The target is an allene oxide cyclase barrel-like domain-containing protein from Streptomyces.

Target sequence, possibly a single domain: MSGSLPASDRVLTIRRAESMAYQDDRDELALHEATTGEQIALFDLEEIAVDPDYDEFDDAYVLDSGHVLVTGKLKPQGRTPGICHWLFKAATLQPLGRLRYPVPVSEDVTPLGDGAWLTRHGGQLHHWALG

Starting antibody Fv, numbered sequentially along each chain: VH: EVQLQQSGAELVKPGASVKLSCTSSGFTDTDYYIQWVKQRPEEGLEWIGRIYFSRGVTKYDPKFQGKATITVDTSSNTAYLQLNSLTSEDTALYYCTRLNRDVGNFSTYWGQGTLVTVSA VL: DIQMTQSPASLSASVGETVTITCRASGNNSSILSWFQQKQGKSPQLLVYSIDTLADGVPSRFSGSGSGTQYSLKINSLQPEDFGTYYCQHSYSGLSTFGGGTKLEIK

Co-folded model of the target and the binder:
Amino acid sequence: MSGSLPASDRVLTIRRAESMAYQDDRDELALHEATTGEQIALFDLEEIAVDPDYDEFDDAYVLDSGHVLVTGKLKPQGRTPGICHWLFKAATLQPLGRLRYPVPVSEDVTPLGDGAWLTRHGGQLHHWALG
Amino acid sequence: EVQLQQSGAELVKPGASVKLSCTSSGFTDTDYYIQWVKQRPEEGLEWIGRIYFSRGVTKYDPKFQGKATITVDTSSNTAYLQLNSLTSEDTALYYCTRLNRDVGNFSTYWGQGTLVTVSA
Amino acid sequence: DIQMTQSPASLSASVGETVTITCRASGNNSSILSWFQQKQGKSPQLLVYSIDTLADGVPSRFSGSGSGTQYSLKINSLQPEDFGTYYCQHSYSGLSTFGGGTKLEIK
């Protein structure tokens, strides 16, 4: 069980999906009903990639009942990967947009359960809230 | 304020090529897409393709593969659309548009359009 | 390739009426769906993104909805300034497609 926070009847995952329409695996953000396993929502993370052949999306975090944070790497050829954070609607997995931080971030996120979260980079810890 | 300024109208002959420009002002980053959209007179919108401004990564609608080439010059904040082997079907208004997908600034900005007229 | 079928192609309605415009995608793919308004002689403007999120400054009489392959734009209580042409835009795998457009004429 990944991406779930307390009192949730739903499961959030990032998964690799095979498709007859695609020759390679694709990263998908998926939401399932916990008791039945039925898929409630799906988002193809290639839609927010700059270069789907190189960019990767690694983790998803539930921030609160309305919001999910997805983290990943933008891998330009021959360069150190950039870090990206994307905000999604929890109910529909529709993207709200890319988060821009005034300080460096990593993919290491600690959700606090009330819509706030922590990031860390270089031994520093920062606190964020949606409003 | 972000603004997109497109180059002026073009009158060209069949078989020629044309290169349209779209210059952005009012912002400081290059982490966005520029898209090109065609609109023939009295017709709908057609998506041509996009370019990620800072990395130059492109995608094209298959109908425009070989017809259109999208490039950027990051030093001048300018995107270009080149159209090759022009025919009367290429007579249209061509828009550039910037897609911002940042939280708190999710928006599209549109240029004024550039009219290309292909006439014998 | 994903094809977008937008309907109706045109409609006339009176001020104060509610109208619904639909777009249907040819495949059942996860996607980003947006709605645009274009007034005659002007560039298109974003109304709705990510299916149901209103762009800044768009009146609340506009709403988007849908899932899977079926999407709708609803305009409650039409105003004279709502005259124009409406387009959906569907994105999948970095490619985009516009619907054919709906010309809305106010009686």

All structures and binding effects here are computed, not measured, and may be mistaken.

If you tried light I51T, what outcome for binding would you anticipate?

Result: Essentially no predicted change. Light Ile51, in CDR-L2, rests against target Gln94, while the smaller, more polar threonine only grazes it. That contact seems to contribute little, and the starting design remains the parent sequence.

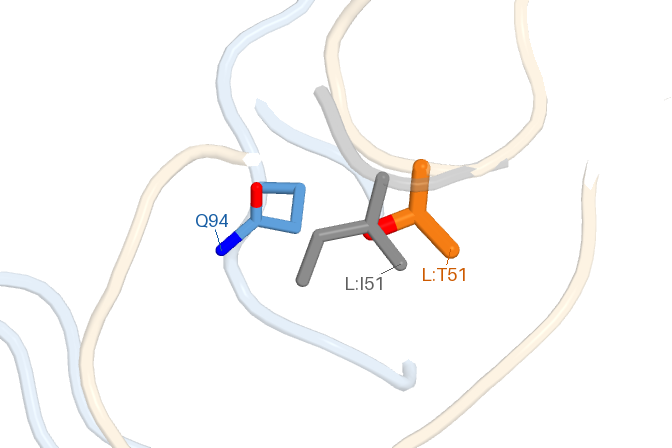
Light I51T beside target Gln94, with the old side chain gray, the new one orange and target residues blue. These views use one predicted model apiece and draw its polar contacts as dashes; the text follows the consensus of the predictions, so the two can differ.

Should light S30Q go into the affinity-maturation round?

Result: Optional; predicted binding is unaffected. Light Ser30, in CDR-L1, hydrogen-bonds to the backbone of target Leu42 and Asp44. The longer glutamine gives up those bonds and leans on Leu42 instead, apparently an even trade. It is not carried forward.

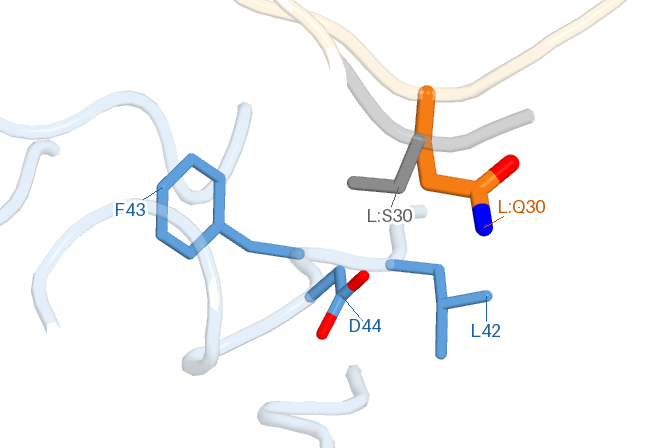
Light S30Q with target Leu42, Phe43 and Asp44.

Does heavy V57I + heavy D102E + light D52G make a better or a worse binder?

Result: A worse binder, by prediction. Salt bridges from heavy Asp102 to target Arg100 and from light Asp52 to target Lys89 both disappear. Heavy Glu102 keeps the charge but finds no lasting partner, and heavy position 57 stays marginal. The antibody also moves, loosening its hold on target Trp86 and Arg98. No single substitution can be blamed, and all are dropped.

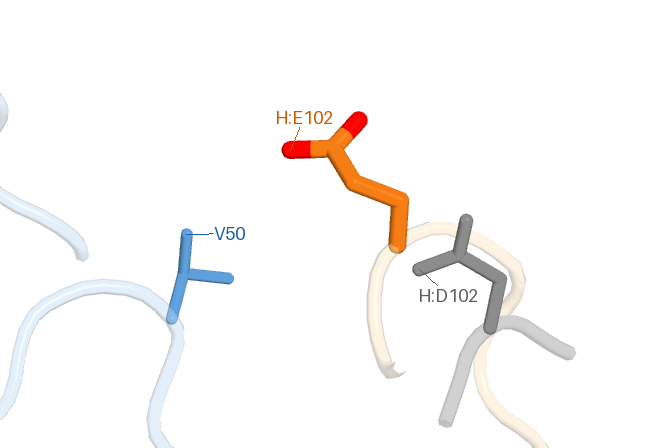
Heavy D102E near target Val50, with the old binder overlaid on the new pose.

How would you characterise the binding outcome of heavy R55N + heavy R101Y + light S93Y?

Result: Unchanged binding in the model. Heavy Tyr101 retains arginine's contacts with target Trp86 and the Arg98 backbone, but loses the hydrogen bond to the Glu47 backbone. Light Tyr93 trades serine's bond to target Tyr22 for one to Arg26 and lies against Asp44 and Glu46. Heavy Asn55 settles against target Pro76 and Gln77. Gains and losses may cancel, and the parent sequence stays.

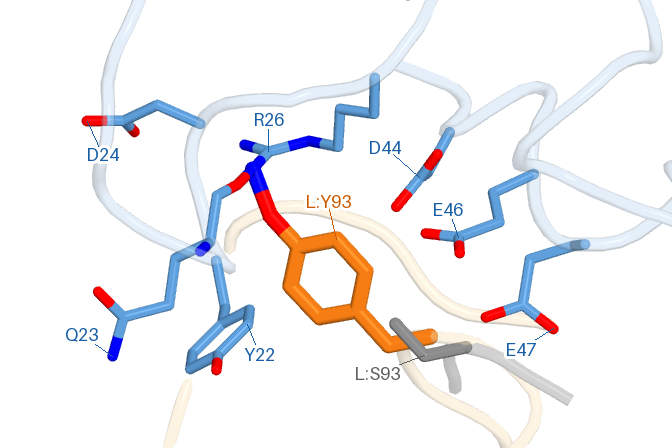
Light S93Y among target Tyr22, Arg26, Asp44, Glu46 and Glu47.

If heavy Y52R + light T53S + light Y92D were adopted, would it be worth keeping?

Result: No, predicted binding declines sharply. The variant cannot be placed reliably, so its contacts are unknown. In the parent sequence, heavy Tyr52 covers target Val50, light Thr53 hydrogen-bonds to target Lys89, and light Tyr92 skims target Glu47. Replacing a ring with a charge beside valine, or putting an acid near glutamate, could each be costly, but this variant cannot separate them.

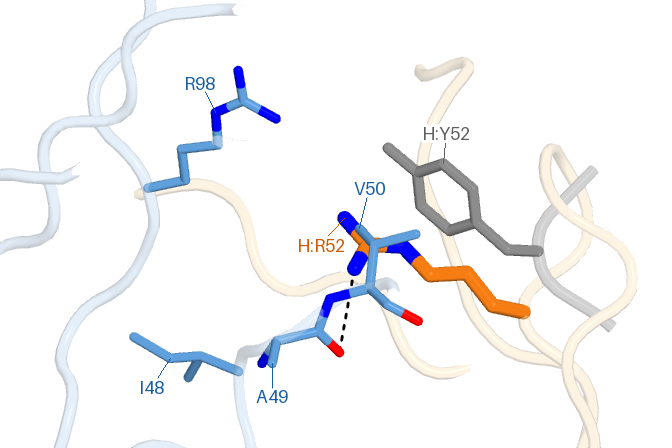
Heavy Y52R with target Ile48, Ala49, Val50 and Arg98.

My colleague expects heavy R55K + light I32A + light Y92H to bind more poorly than the parent sequence. Do the predictions agree?

Result: Yes, binding is predicted to weaken, and no dependable placement emerges. Light Ile32 normally nestles among target Phe43, Glu47 and Pro95, a space alanine would leave partly empty. That is a plausible cause, since heavy Arg55 and light Tyr92 touch the target only lightly, but it is not tested alone. The set is discarded.

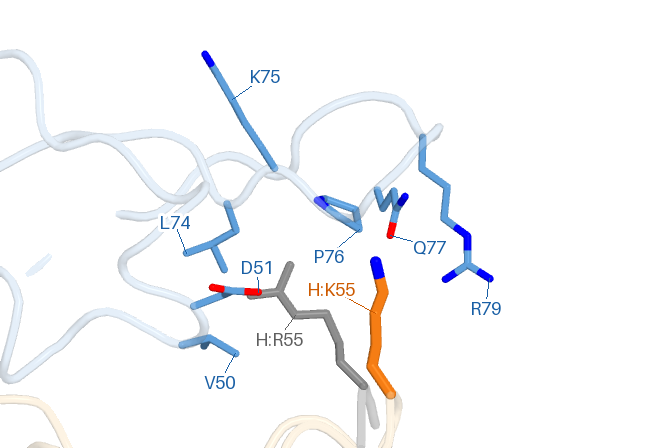
Heavy R55K near target Asp51, Lys75 and Pro76, with the variant overlaid on the earlier design's pose.

What would you anticipate from light S50F?

Result: Essentially no change in computed binding. Light Ser50 hydrogen-bonds to the backbone of target Pro95; phenylalanine lies against that proline and bonds to Gln94 through its own backbone. The antibody repositions, gaining a salt bridge from heavy Arg50 to target Glu46 while losing contacts at Trp86 and Arg98. The ring is accommodated without evident benefit and is not kept.

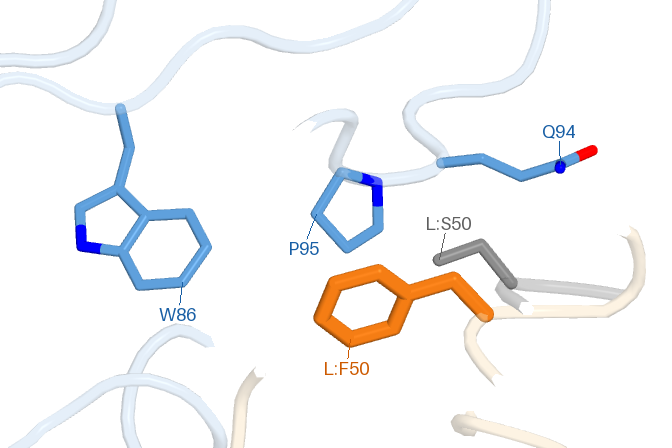
Light S50F with target Trp86, Gln94 and Pro95.

Does light S93M belong in the affinity-maturation round?

Result: Optional; the model shows no real effect. Methionine replaces serine's hydrogen bond to target Tyr22 with nonpolar contact against Ala21 and Tyr22. The backbone bond to target Glu47 survives, which may explain the tolerance. The parent sequence is retained.

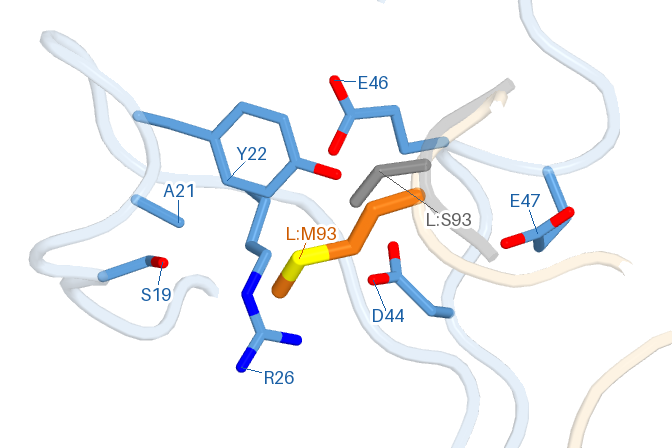
Light S93M with target Ala21, Tyr22 and Glu47.

Would heavy V103D turn this into a better or a worse binder?

Result: A worse one, according to the prediction. Heavy Val103, in CDR-H3, sits among target Leu87, Gly97 and Leu99 while its backbone pairs with that of Arg98. Aspartate abandons these contacts for a salt bridge with target Arg100, and the antibody shifts. A charge probably suits this greasy patch poorly, and the new bridge does not compensate. Valine stays.

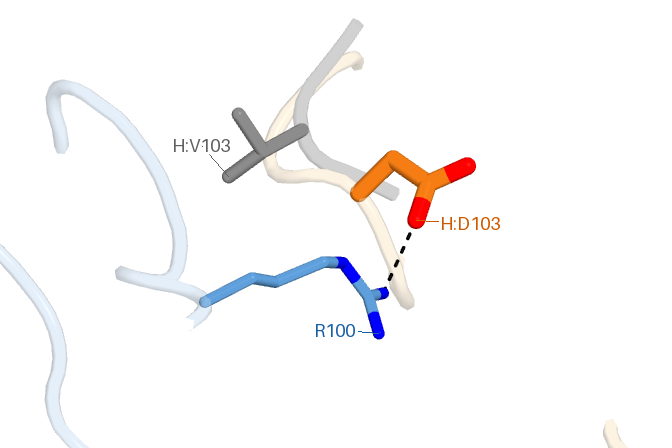
Heavy V103D and target Arg100, with the old binder overlaid on the new pose.

How does binding fare with heavy Y52D + heavy V103E + light S30Y?

Result: Greatly impaired binding is predicted, with no trustworthy arrangement of the complex. Acids replace the residues covering target Val50 and the Leu87/Leu99 patch, and a bulky ring replaces the light-chain serine that bonds to the target backbone. The decline fits the result for heavy V103D, though any of the substitutions could contribute. None is kept.

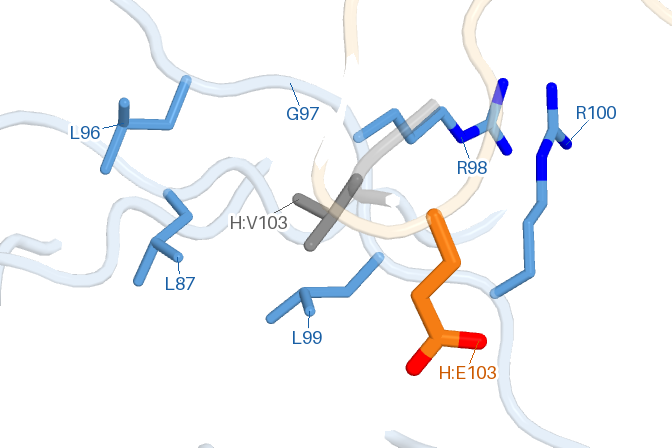
Heavy V103E by target Leu87, Gly97, Arg98 and Leu99, with the variant overlaid on the earlier design's pose.

Would heavy D102Q be worth keeping for binding purposes?

Result: Not especially; predicted binding barely changes. Glutamine loses aspartate's salt bridge to target Arg100 but still lies against that residue, and contacts appear elsewhere with target Val50, Lys75 and Arg98. The negative charge therefore looks dispensable. The parent sequence is unchanged.

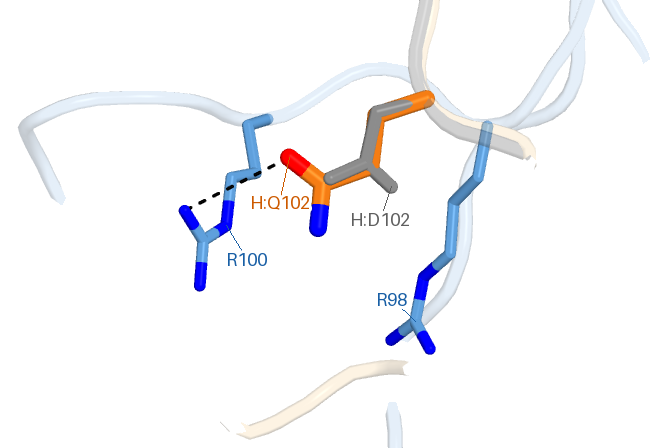
Heavy D102Q with target Arg98 and Arg100.

Is my colleague right to expect light S93W to bind more poorly than the parent sequence?

Result: No, it is predicted to bind more strongly. In place of the hydrogen bonds to target Tyr22 and Glu47, the large indole spreads across target Ala17 to Ser19, Tyr22 and Asp24 to Arg26. The antibody moves, adding a salt bridge from heavy Lys59 to target Asp24 and giving up contacts at Trp86 and Arg98. The broader contact may outweigh those losses. This variant becomes the parent sequence.

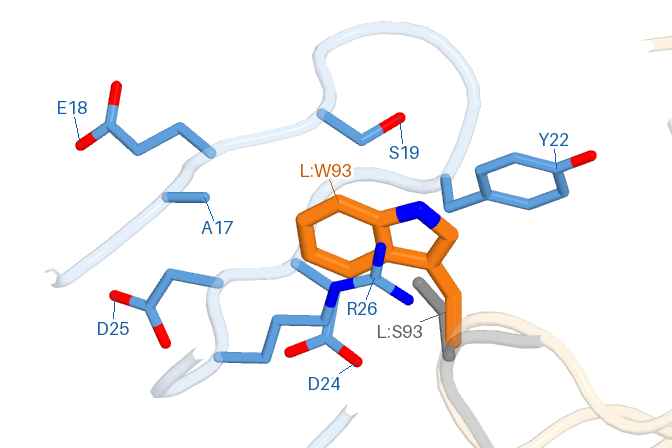
Light S93W with target Ala17, Ser19, Tyr22, Asp24 and Arg26, with the old binder overlaid on the new pose.

If you tried heavy F106W, what would you expect?

Result: A predicted improvement. Heavy Phe106, in CDR-H3, has no lasting contact with the target, whereas tryptophan reaches target Pro95, Leu96 and Gly97. The antibody shifts again: heavy Arg101 recovers target Trp86 and the Arg98 backbone, although the bridge to Asp24 goes. The larger ring seems to fill unused space beside the target strand. It joins light S93W in the parent sequence.

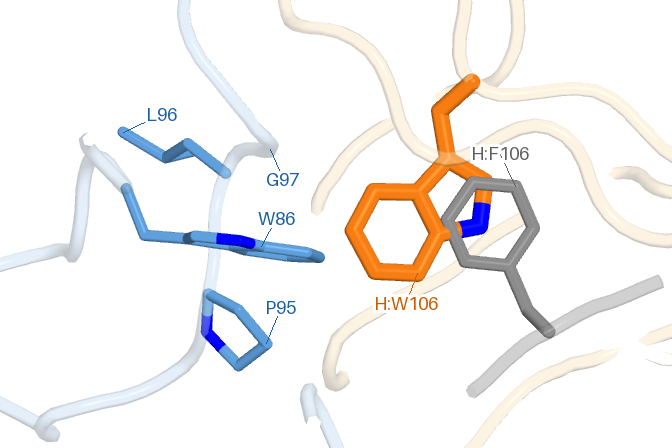
Heavy F106W with target Trp86, Pro95, Leu96 and Gly97, with the old binder overlaid on the new pose.

Should heavy D29Y go forward into affinity maturation?

Result: Optional; computed binding stays level. Neither aspartate nor tyrosine at this CDR-H1 position holds on to the target in this pose, so the ring has little to offer. It is left out.

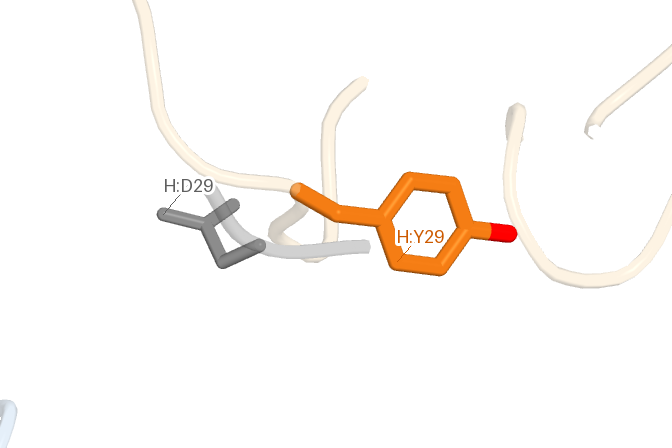
Heavy D29Y, with the old binder overlaid on the new pose and no target residue close enough to draw.

Could you assess whether heavy D31G makes a better or a worse binder?

Result: Neither; it stays comparable in the model. Glycine removes heavy Asp31's salt bridges to target Arg98 and Arg100. Other contacts rearrange, including a new bridge from heavy Arg50 to target Glu47. This may compensate, or the original bridges may be worth little. The substitution is not adopted.

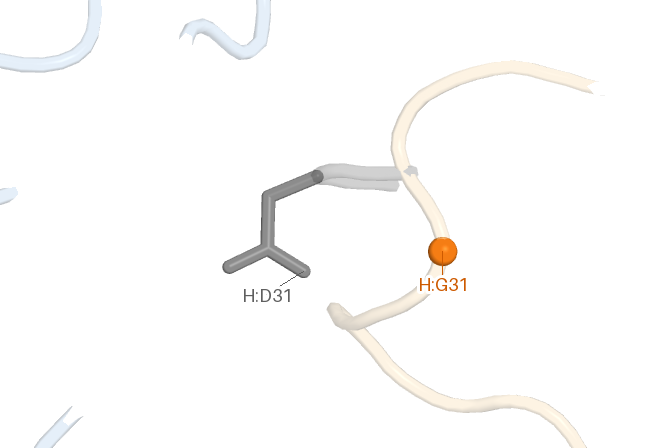
Heavy D31G, with the old binder overlaid on the new pose and no target residue within drawing range.

How would you characterise the outcome of heavy D102F + light T53N + light W93S?

Result: Improved binding is predicted. Heavy Phe102 exchanges a salt bridge for contact with target Arg98 and Arg100, whose flat, charged ends suit an aromatic ring. Light Asn53 loses threonine's hydrogen bond to target Lys89. Light Trp93, whose ring by now touches mainly target Tyr22 and Arg26, reverts to serine and bonds to target Asp44. Heavy Arg101 also gains a salt bridge with target Glu47. Credit cannot be divided among the substitutions, and all enter the parent sequence.

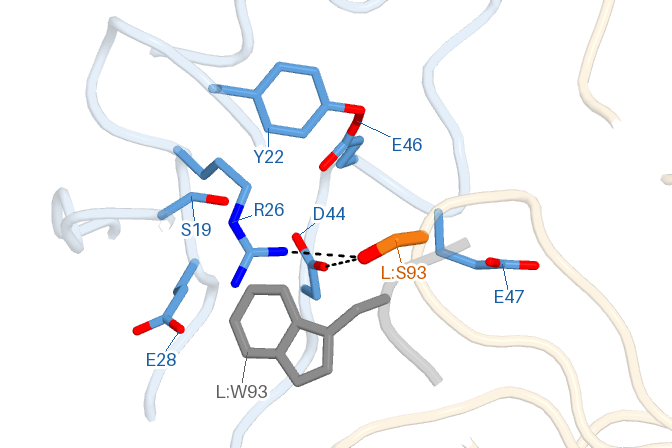
Light W93S with target Tyr22, Arg26, Asp44 and Glu47.

If heavy R101Y were adopted, would it be worth keeping?

Result: No, predicted binding declines. Tyrosine preserves the contacts with target Trp86 and the Arg98 backbone but loses both the salt bridge and the hydrogen bond to Glu47. The same substitution appeared in a neutral variant earlier, when arginine had no such bridge and accompanying changes could have masked a cost. Arginine stays.

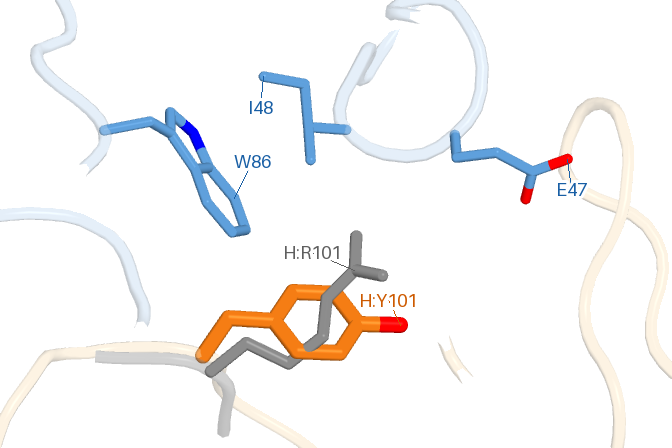
Heavy R101Y with target Glu47, Ile48 and Trp86.

The best design overall carries heavy D102F + heavy F106W + light T53N. It is predicted to bind far better than the start, with a confidently modelled interface.

Final sequence: VH: EVQLQQSGAELVKPGASVKLSCTSSGFTDTDYYIQWVKQRPEEGLEWIGRIYFSRGVTKYDPKFQGKATITVDTSSNTAYLQLNSLTSEDTALYYCTRLNRFVGNWSTYWGQGTLVTVSA VL: DIQMTQSPASLSASVGETVTITCRASGNNSSILSWFQQKQGKSPQLLVYSIDNLADGVPSRFSGSGSGTQYSLKINSLQPEDFGTYYCQHSYSGLSTFGGGTKLEIK

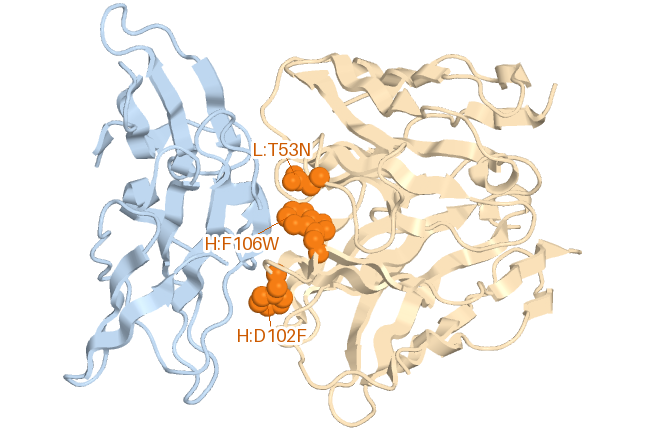
The final complex, with the target pale blue, the binder pale orange and side chains that differ from the start as orange spheres.

What does this target want from a binder?

The predictions favor a CDR-H3 laid along target Pro95 to Arg100, pairing with the Arg98 backbone. Single substitutions support arginine at heavy 101 to reach target Glu47, nonpolar valine at heavy 103 for the Leu87/Leu99 patch, and tryptophan at heavy 106 against Pro95 to Gly97. Heavy 102 needs no negative charge, and phenylalanine there belongs to the best combination.

On less direct evidence, the predictions favor keeping heavy Tyr52 over target Val50, light Ile32 against target Phe43 and Pro95, and light Tyr92 beside target Asp44 and Glu47. Light 93 accepts small or large side chains, with a benefit that seems to depend on the pose. Heavy 29 and 31 and light 30, 50 and 51 tolerate the single substitutions tried.

The predictions argue against charges on the nonpolar patches, against losing the link from heavy Arg101 to target Glu47, and against assuming that a new salt bridge will repay lost packing.